The chemical problem at this site was how to cover a patch of exposed hydrocarbon that lies among charged side chains. The target, a DUF488 domain-containing protein from the Terrabacteria group, presents leucine and isoleucine on its C-terminal helix, flanked by acidic residues, with its own N-terminus close by. The binder was a nanobody, numbered here sequentially along its chain. All structures and changes in binding came from a computational model that judged predicted interfaces, and none was measured.

The target sequence: MDHIKIKRVYEPPEDTDGKRILVDRLWPRGISKKRAALDSWAKEIAPSPDLRKWFGHEAKKLNDFGKAYRGELTRNPDAMAWASKIADWLKQGDVTLLYAAKNPQVNHALILKDWLEQKILKIEI

The starting nanobody: DVQLQASGGGSVQAGGSLRLSCVASQNIEIFGLMGWYRQVPGSQRERVALIRGSATAYAGSVEGRFTISRDNAKNSIYLQMNNLKPEDSAVYYCRAVNRNDYWGQGTQVTVSS

The predicted pose of the binder on its target:
């Protein structure tokens, strides 16, 4: 409990998801707002359009993508604002980052989760 | 009901090392935040080291000298303390947090100059 998790937005919502945050810039295809059951849409912390296009969800690019995306997050004031909000939500339950990409091992939500965990610990210490 | 048992304290000379252990009575994967705190008599309990998922953070006074780690299979967290200084002398407490807040009983660390 009180973990940051990642989950594909197409998987069914569960009570154990806690706060459900979509972290894609564009709305996922083929899913209604009702079925997505979001608490928030944090599109401003998704990768930049150019970085996402370059990445193309290719496994071989994940390390270089991760470095670039962490740089974007660190320079983005909205990302720190979201880290603070998520830190408050974690006091009451889990937070689940939702993404549309097909591969659960090759996506930006993995990078975002790790980045948030680090920033939130800096707030908590 | 969760119980935390802290151990590994003791007396060492300055520059020495100790390893603290904290064993939980149940699966530590249920806790989003775990950590080590310390208290000197007459002072407030201070944060020493925290762990959340794969992320770790340390108080500035111990960074580079202390390392927090987690072993889910043993339901334990650890604090490896190297290059100990007299000002590190305190009772060390482990903490585990989910919706509830759990504390260990503490283990004394005494560092002689």
């Amino acid at each position: 409990m009180d973990h940051i998790k990642i989950k594909r937005v197409y998987e069914p919502p569960e009570d154990t998801d806690g706060k459900r945050i979509l972290v894609d810039r564009l709305w996922p295809r083929g899913i209604s707002k009702k079925r997505a059951a979001l608490d928030s849409w944090a599109k401003e912390i998704a990768p930049s359009p150019d970085l996402r296009k370059w990445f193309g969800h290719e496994a071989k690019k994940l390390n270089d993508f991760g470095k670039a995306y962490r740089g974007e997050l660190t320079r983005n004031p909205d990302a720190m604002a979201w880290a603070s909000k998520i830190a408050d939500w974690l006091k009451q339950g889990d937070v689940t980052l939702l993404y549309a990409a097909k591969n659960p091992q090759v996506n930006h939500a993995l990078i975002l989760k790790d980045w948030l965990e680090q920033k939130i610990l800096k707030i908590e210490i | 009901d969760v119980q935390l048992q802290a151990s590994g304290g003791g007396s060492v000379q300055a520059g020495g090392s100790l390893r603290l252990s904290c064993v939980a009575s149940q699966n530590i994967e249920i806790f989003g935040l775990m950590g080590w705190y310390r208290q000197v008599p007459g002072s407030q309990r201070e944060r020493v080291a925290l762990i959340r998922g794969s992320a770790t953070a340390y108080a500035g006074s111990v960074e580079g000298r202390f390392t927090i780690s987690r072993d889910n299979a043993k339901n334990s967290i650890y604090l490896q303390m190297n290059n100990l200084k007299p000002e590190d002398s305190a009772v060390y407490y482990c903490r585990a947090v989910n919706r509830n807040d759990y504390w260990g009983q503490g283990t004394q660390v005494t560092v002689s100059s």

At the outset, the binder's CDR1 hydrogen-bonded through the backbone of Glu29, Phe31 and Gly32 to the target's Met1 and His3. In CDR2, Leu50, Arg52, Ala55 and Ala57 gathered around the target's Leu121, while framework Arg47 reached its Glu124 and Ile125.

With serine in place of Gly53 in CDR2, the binder was predicted to outperform the starting design. Glycine had only grazed the target's Glu117, and serine lightly touched Lys113 as well. A small hydroxyl plausibly suited these charged neighbours, though such faint contacts explained little. This became the best design so far.

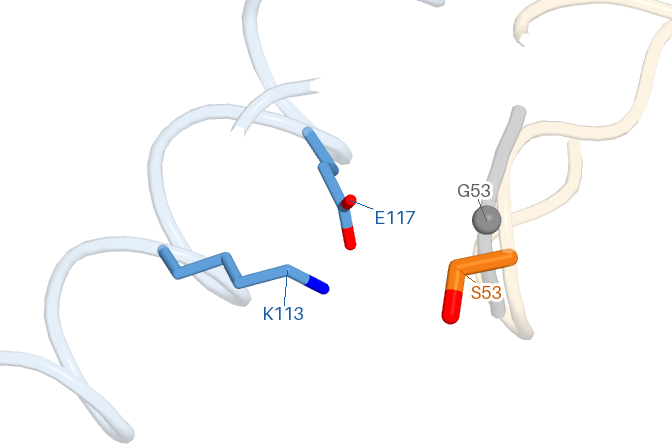
Serine in place of Gly53 near the target's Lys113 and Glu117, with the old side chain gray, the new one orange and target residues blue. Each close-up shows one of several predicted models, with close polar atoms joined by dashes; some don't hold up in repeat predictions, and the text doesn't count them.

For threonine in place of Val97 in CDR3, the computed result was parity with the best design so far. Valine had rested against the target's Met1, whereas threonine just brushed Asp2. The binder's Arg99 took up contact with Met1, perhaps compensating. The substitution was not kept.

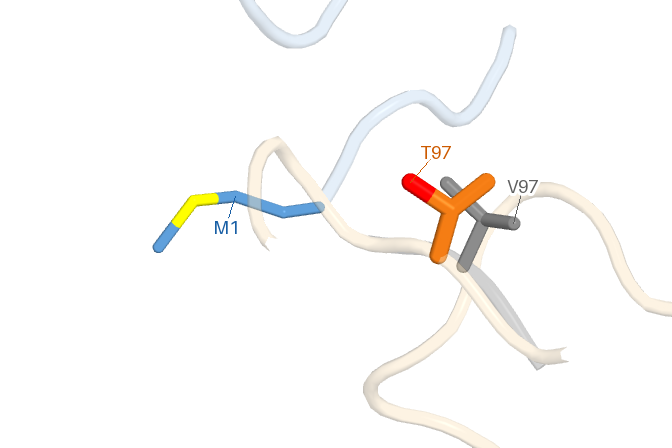
Threonine in place of Val97, with the target's Met1.

With isoleucine in place of both Arg52 and Thr56 in CDR2, the mutant was predicted to grip the target far worse. Arginine had made a salt bridge to the target's Glu124 and a hydrogen bond to the Asp2 backbone. Ile52 gave these up for packing against Met1, Glu117, Ile120 and Leu121, while position 56 stayed marginal. Lost polar bonds or awkward branching could have been responsible, but neither substitution was tested alone.

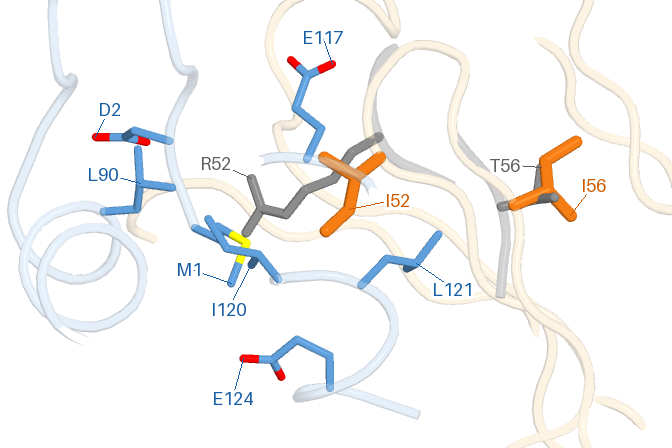
Isoleucine in place of Arg52 and Thr56, with the target's Met1, Asp2, Glu117, Ile120, Leu121 and Glu124.

With serine in place of Ile30 in CDR1 and glycine back in place of Ser53, the binder underperformed the best design so far in the model. Position 30 grazed the target's His3 either way, and Gly53 lost the light touch on Lys113. Undoing the earlier gain seemed the simplest explanation, although Ser30 may have contributed.

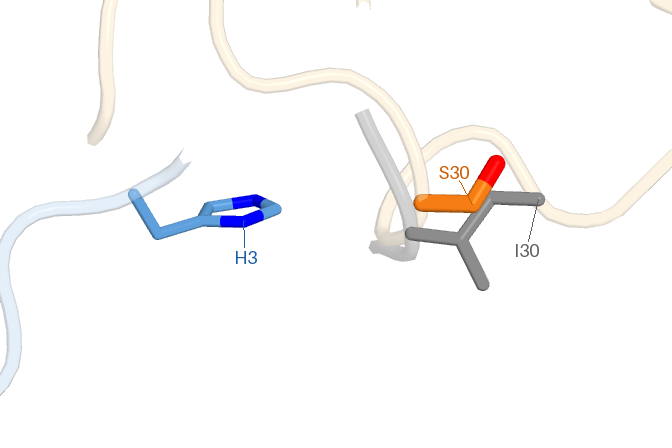
Serine in place of Ile30, with the target's His3.

Glutamine in place of Ile30, methionine in place of Arg52 and threonine in place of Val97 together gave a predicted gain. Met52 lay against the target's Glu117, Ile120 and Leu121, so the salt bridge to Glu124 was evidently dispensable in this combination. Flexible, unbranched methionine may have fitted the helix where isoleucine had not. Thr97 now hydrogen-bonded to the backbone of the target's Met1, while Gln30 remained peripheral. Elsewhere, the binder's Leu33 met Met1 and its Ser54 bonded to Asp114. Credit could not be divided, and all three substitutions entered the best design so far.

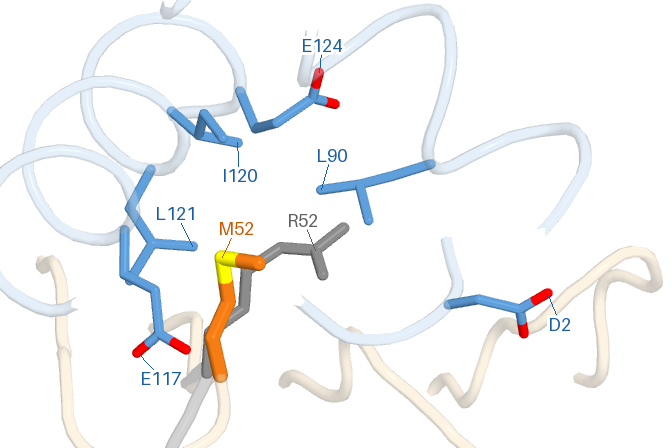
Methionine in place of Arg52, with the target's Asp2, Glu117, Ile120, Leu121 and Glu124.

With valine in place of Gly32 in CDR1 and tryptophan in place of Tyr58 in CDR2, the modelled grip was far worse. Val32 pressed against the target's His3 and Leu90 but lacked glycine's backbone bond to Met1. The binder's Leu33 also left Met1, and its bonds to Lys113 and Asp114 disappeared. Position 58 only skimmed the target's Ile125 before and after, suggesting that the trouble was a side chain wedged in at position 32.

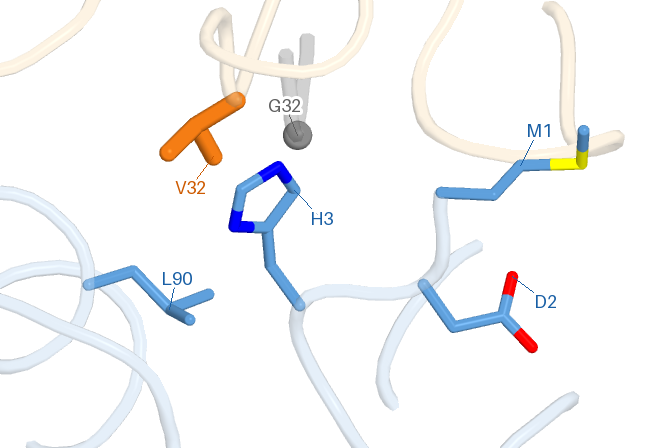
Valine in place of Gly32, with the target's Met1, Asp2, His3 and Leu90.

Carrying threonine in place of both Ser53 and Ser54, and leucine in place of Asn98 in CDR3, the binder was predicted to fall far short of the best design so far. Thr53 bonded to the target's Glu117 instead of Lys113, and Thr54 kept Asp114 but let go of Glu117. Leu98 retained the backbone bond to Met1 but set hydrocarbon against acidic Asp2, and the binder's Thr97 lost its bond to Met1. These small shifts did not clearly account for so large a drop.

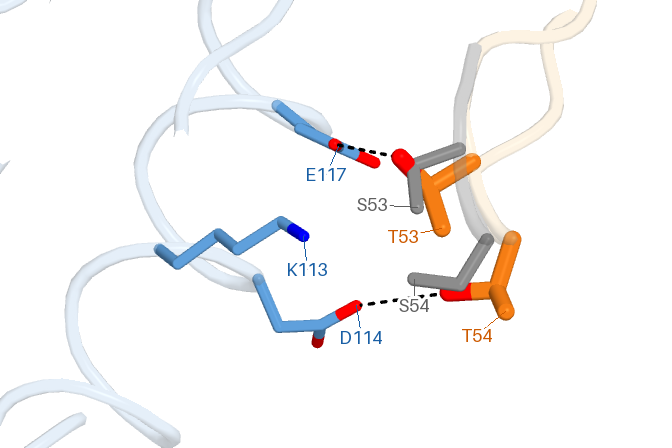
Threonine in place of Ser53 and Ser54, with the target's Lys113, Asp114 and Glu117.

For asparagine in place of Gly32, threonine in place of Ser54 and arginine in place of Tyr58, the computed result was a large loss. The model could not place this mutant reliably, so its contacts were unknown. Gly32 had bonded to the target's Met1, and Ser54 to Asp114 and Glu117, so either anchor might have been disturbed.

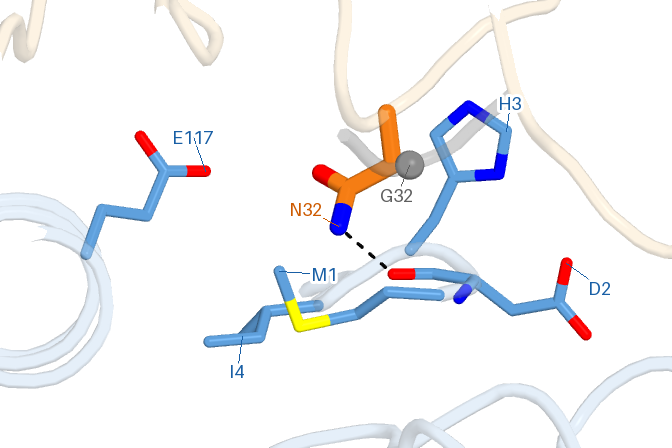
Asparagine in place of Gly32, with the target's Met1, Asp2, His3, Ile4 and Glu117.

With serine in place of Gly32 and arginine back in place of Met52, the binder was expected to hold the target far less well. Arg52 recovered the salt bridge to the target's Glu124 but did not reach Ile120. Ser32 bonded to Asp2 instead of the Met1 backbone, and the binder's Leu33 again came off Met1. Even a small side chain seemed to upset this segment, though the reversion shared the suspicion.

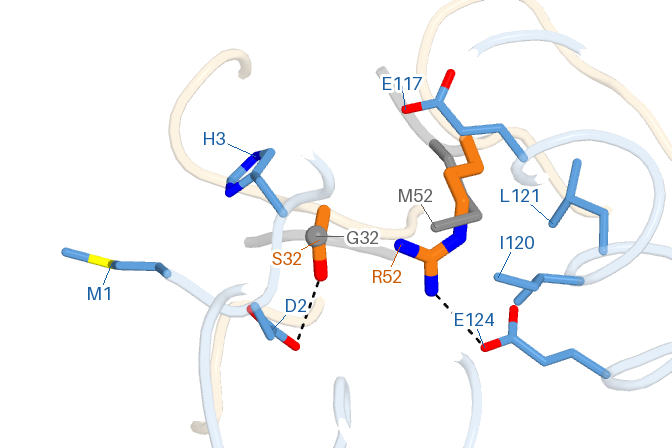
Arginine in place of Met52 and serine in place of Gly32, with the target's Met1, Asp2, His3, Leu121 and Glu124.

With proline in place of Leu50 and serine in place of Ala57, both in CDR2, the mutant underperformed in the prediction. Both still touched the target's Leu121, but neither reached Ile125, and Pro50 also lost Glu124, as did the binder's Arg47. Its Tyr37 and Arg95 picked up Ile125, apparently without making up for the thinner hydrophobic cover.

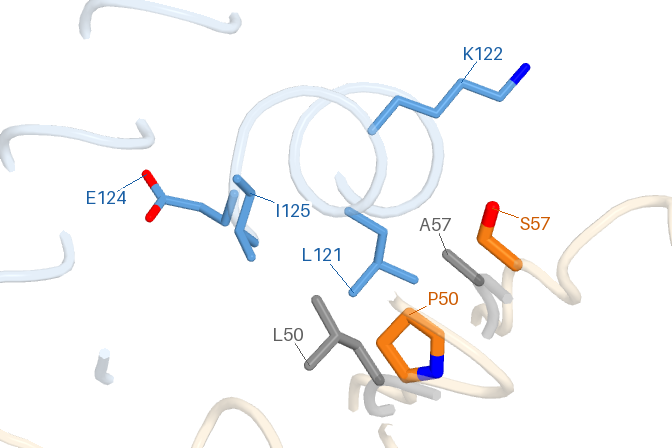
Proline in place of Leu50 and serine in place of Ala57, with the target's Leu121, Glu124 and Ile125.

Methionine in place of Ile51 in CDR2, isoleucine in place of Thr97 and leucine in place of Arg99 in CDR3 brought a predicted loss. Position 51 stayed marginal, but the binder's Leu50 slipped off the target's Leu121. Ile97 and Leu99 offered only packing where their predecessors had hydrogen-bonded to the backbones of the target's Met1 and Gln92. This edge of the site probably preferred polar partners.

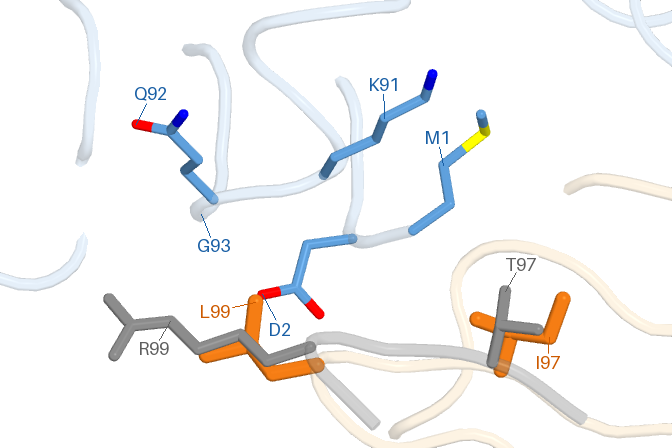
Leucine in place of Arg99 and isoleucine in place of Thr97, with the target's Met1, Asp2 and Gln92.

With histidine in place of both Ala55 and Arg99, the binder was predicted to grip better. His55 kept alanine's packing against the target's Glu117 and Gln118 and bonded to the side chain and backbone of Asp114. His99 stayed against Gln92 but moved its hydrogen bonding to Asp2, and the binder's Thr97 added a backbone bond to Met1. Histidine can both stack and donate a hydrogen bond, which may have outweighed the bonds that Ser53 and Ser54 lost to Lys113, Asp114 and Glu117. The pair, never separated, was carried into the best design so far.

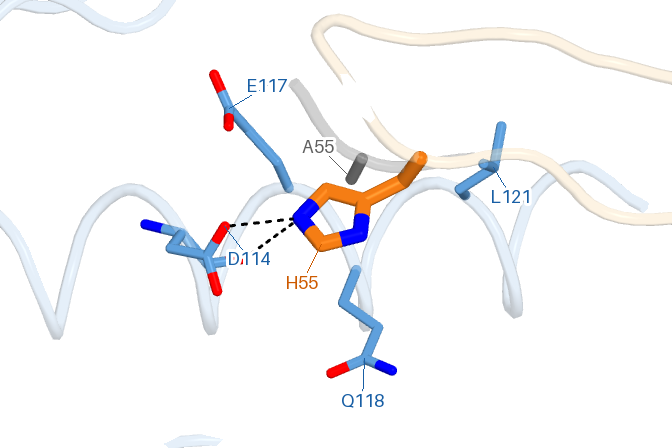
Histidine in place of Ala55, with the target's Asp114, Glu117, Gln118 and Leu121.

With glutamate in place of Ser53, the binder ranked below the best design so far in the model. Serine had by now been hydrogen-bonding to the target's Glu117. Glutamate formed a salt bridge with Lys113 but brought its negative charge close to Glu117, and the repulsion and lost bond likely cost more than the bridge returned.

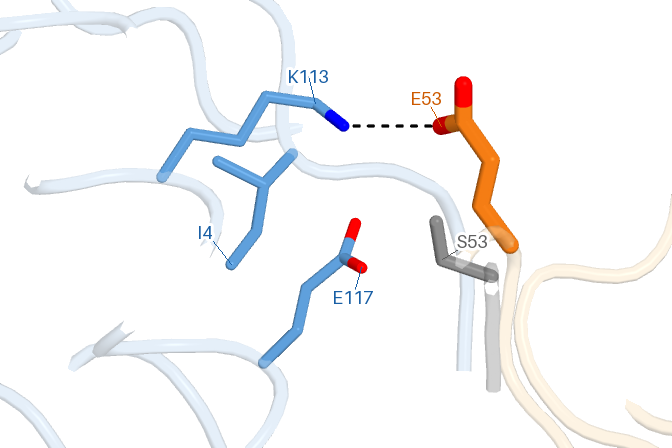
Glutamate in place of Ser53, with the target's Ile4, Lys113 and Glu117.

For asparagine in place of Gly32, tyrosine in place of Leu50 and aspartate in place of Asn98, the predicted outcome was a large loss. No dependable binding arrangement emerged. Gly32 and Asn98 had both bonded to the backbone of the target's Met1, and Leu50 had covered Leu121 and Ile125, so both halves of the interface were put at risk.

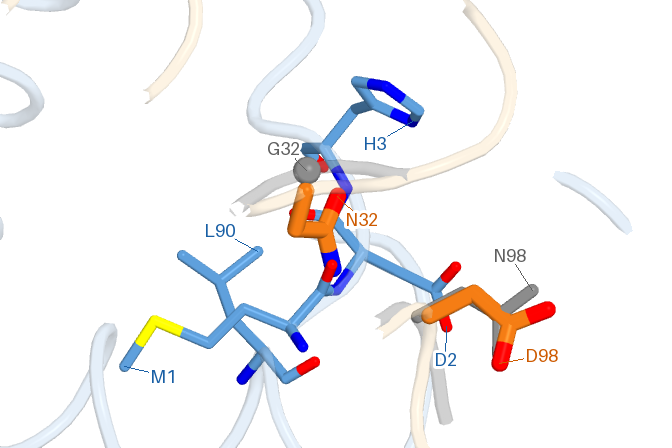
Asparagine in place of Gly32 and aspartate in place of Asn98, laid onto the earlier design's pose beside the target's Met1, Asp2, His3 and Leu90.

With arginine in place of Gly32, glutamate in place of Ser53 and lysine in place of Tyr58, the computed grip was far weaker. Again the complex was too uncertain to read. Glu53 alone had cost less, which implicated the other substitutions, most plausibly the bulky arginine where glycine had approached the target's Met1.

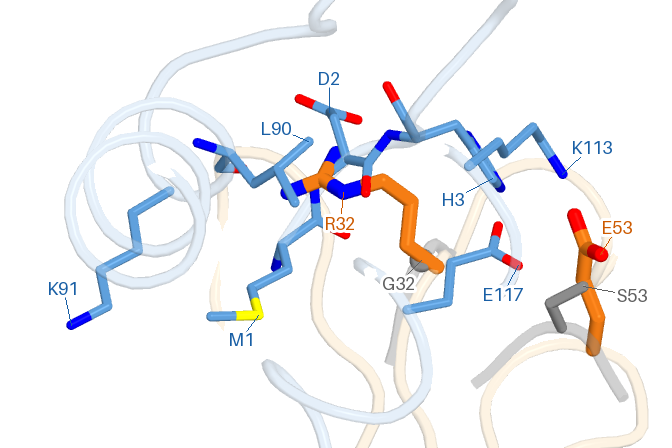
Arginine in place of Gly32 and glutamate in place of Ser53, overlaid on the earlier design's pose near the target's Met1, His3, Lys113 and Glu117.

With lysine in place of Leu33 in CDR1 and phenylalanine in place of Tyr58, the binder was predicted to do far worse than the best design so far. Lys33 left the target's Met1 for a salt bridge with Glu124. The binder's Thr97 and Asn98 lost their backbone pairing with Met1, and Met52 lost Ile120. Since position 58 still only grazed Ile125, a loosened hold on the target's N-terminus was the likelier cause.

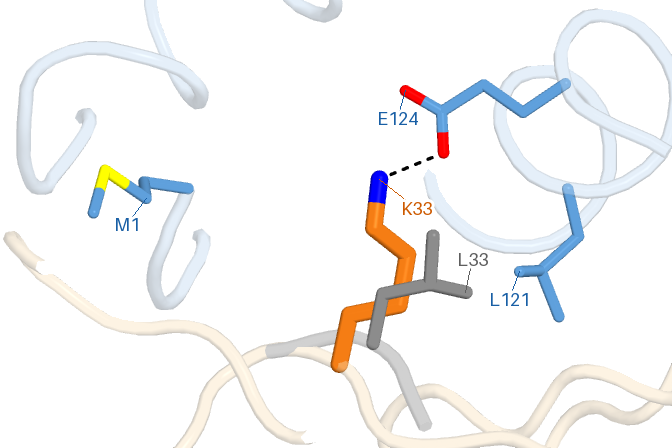
Lysine in place of Leu33, with the target's Met1, Leu121 and Glu124.

Glutamine in place of Leu50 with proline in place of Ala57 produced a large computed loss, and the model found no convincing placement. Both original residues had covered the target's Leu121 and Ile125. A polar amide would suit that patch poorly, and proline may have distorted the binder's backbone.

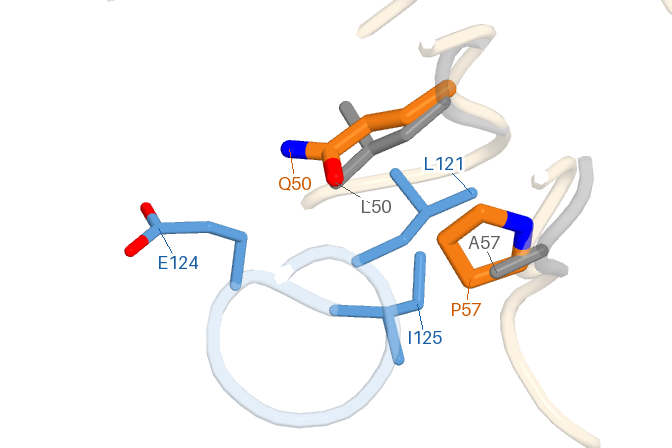
Glutamine in place of Leu50 and proline in place of Ala57, set on the earlier design's pose with the target's Leu121, Glu124 and Ile125.

With methionine in place of Leu33 and phenylalanine in place of Ala57, the predicted grip was far worse. Neither new residue kept a consistent contact with the target. The binder shifted, losing backbone bonds from Glu29 to the target's His3 and from Gly32 to Met1. Phenylalanine may have been too large for alanine's space against Leu121 and Ile125, though Met33 could not be cleared.

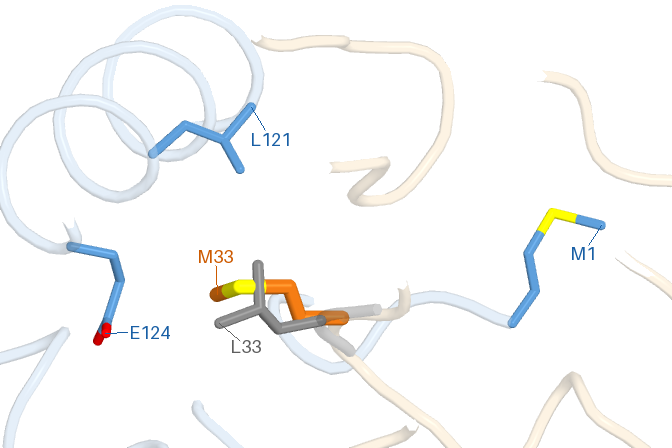
Methionine in place of Leu33, with the target's Met1, Leu121 and Glu124.

The best design overall was the double-histidine mutant, which had a confidently modelled interface and was predicted to bind far better than the start. It differed from the start by Gln30, Met52, Ser53, His55, Thr97 and His99.

Its sequence: DVQLQASGGGSVQAGGSLRLSCVASQNIEQFGLMGWYRQVPGSQRERVALIMSSHTAYAGSVEGRFTISRDNAKNSIYLQMNNLKPEDSAVYYCRATNHNDYWGQGTQVTVSS

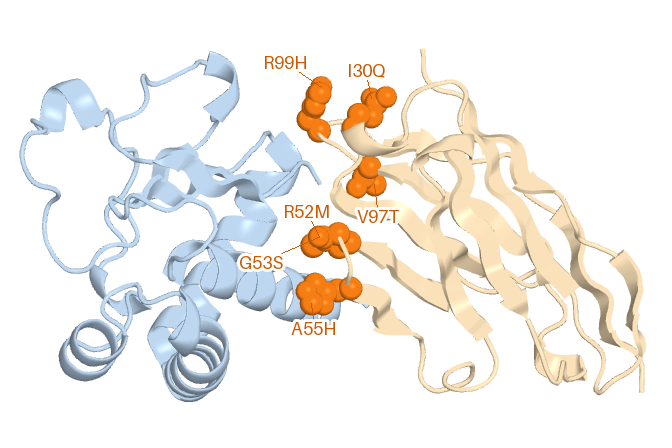
The whole final complex, with the target pale blue, the binder pale orange and side chains that differ from the start as orange spheres.

The predictions favored a binder that held both the target's N-terminus and its C-terminal helix. The target's Met1 and His3 were held largely through the binder's backbone, at Glu29, Phe31, Gly32, Thr97 and Asn98, with Leu33 against Met1. Every mutant that replaced Gly32 or Leu33 fared far worse, although each carried other substitutions. Over the target's Ile120, Leu121 and Ile125, the model preferred fitted nonpolar side chains: leucine at 50, flexible methionine at 52 and small alanine at 57, with Arg47 alongside. At the acidic rim it favored hydrogen-bond donors, with Ser53 facing Glu117, His55 facing Asp114 and His99 facing Asp2. The predictions argued against any side chain at 32, bulk or polarity at 50 and 57, negative charge beside the target's Glu117, and salt bridges gained at the expense of packing or backbone bonds.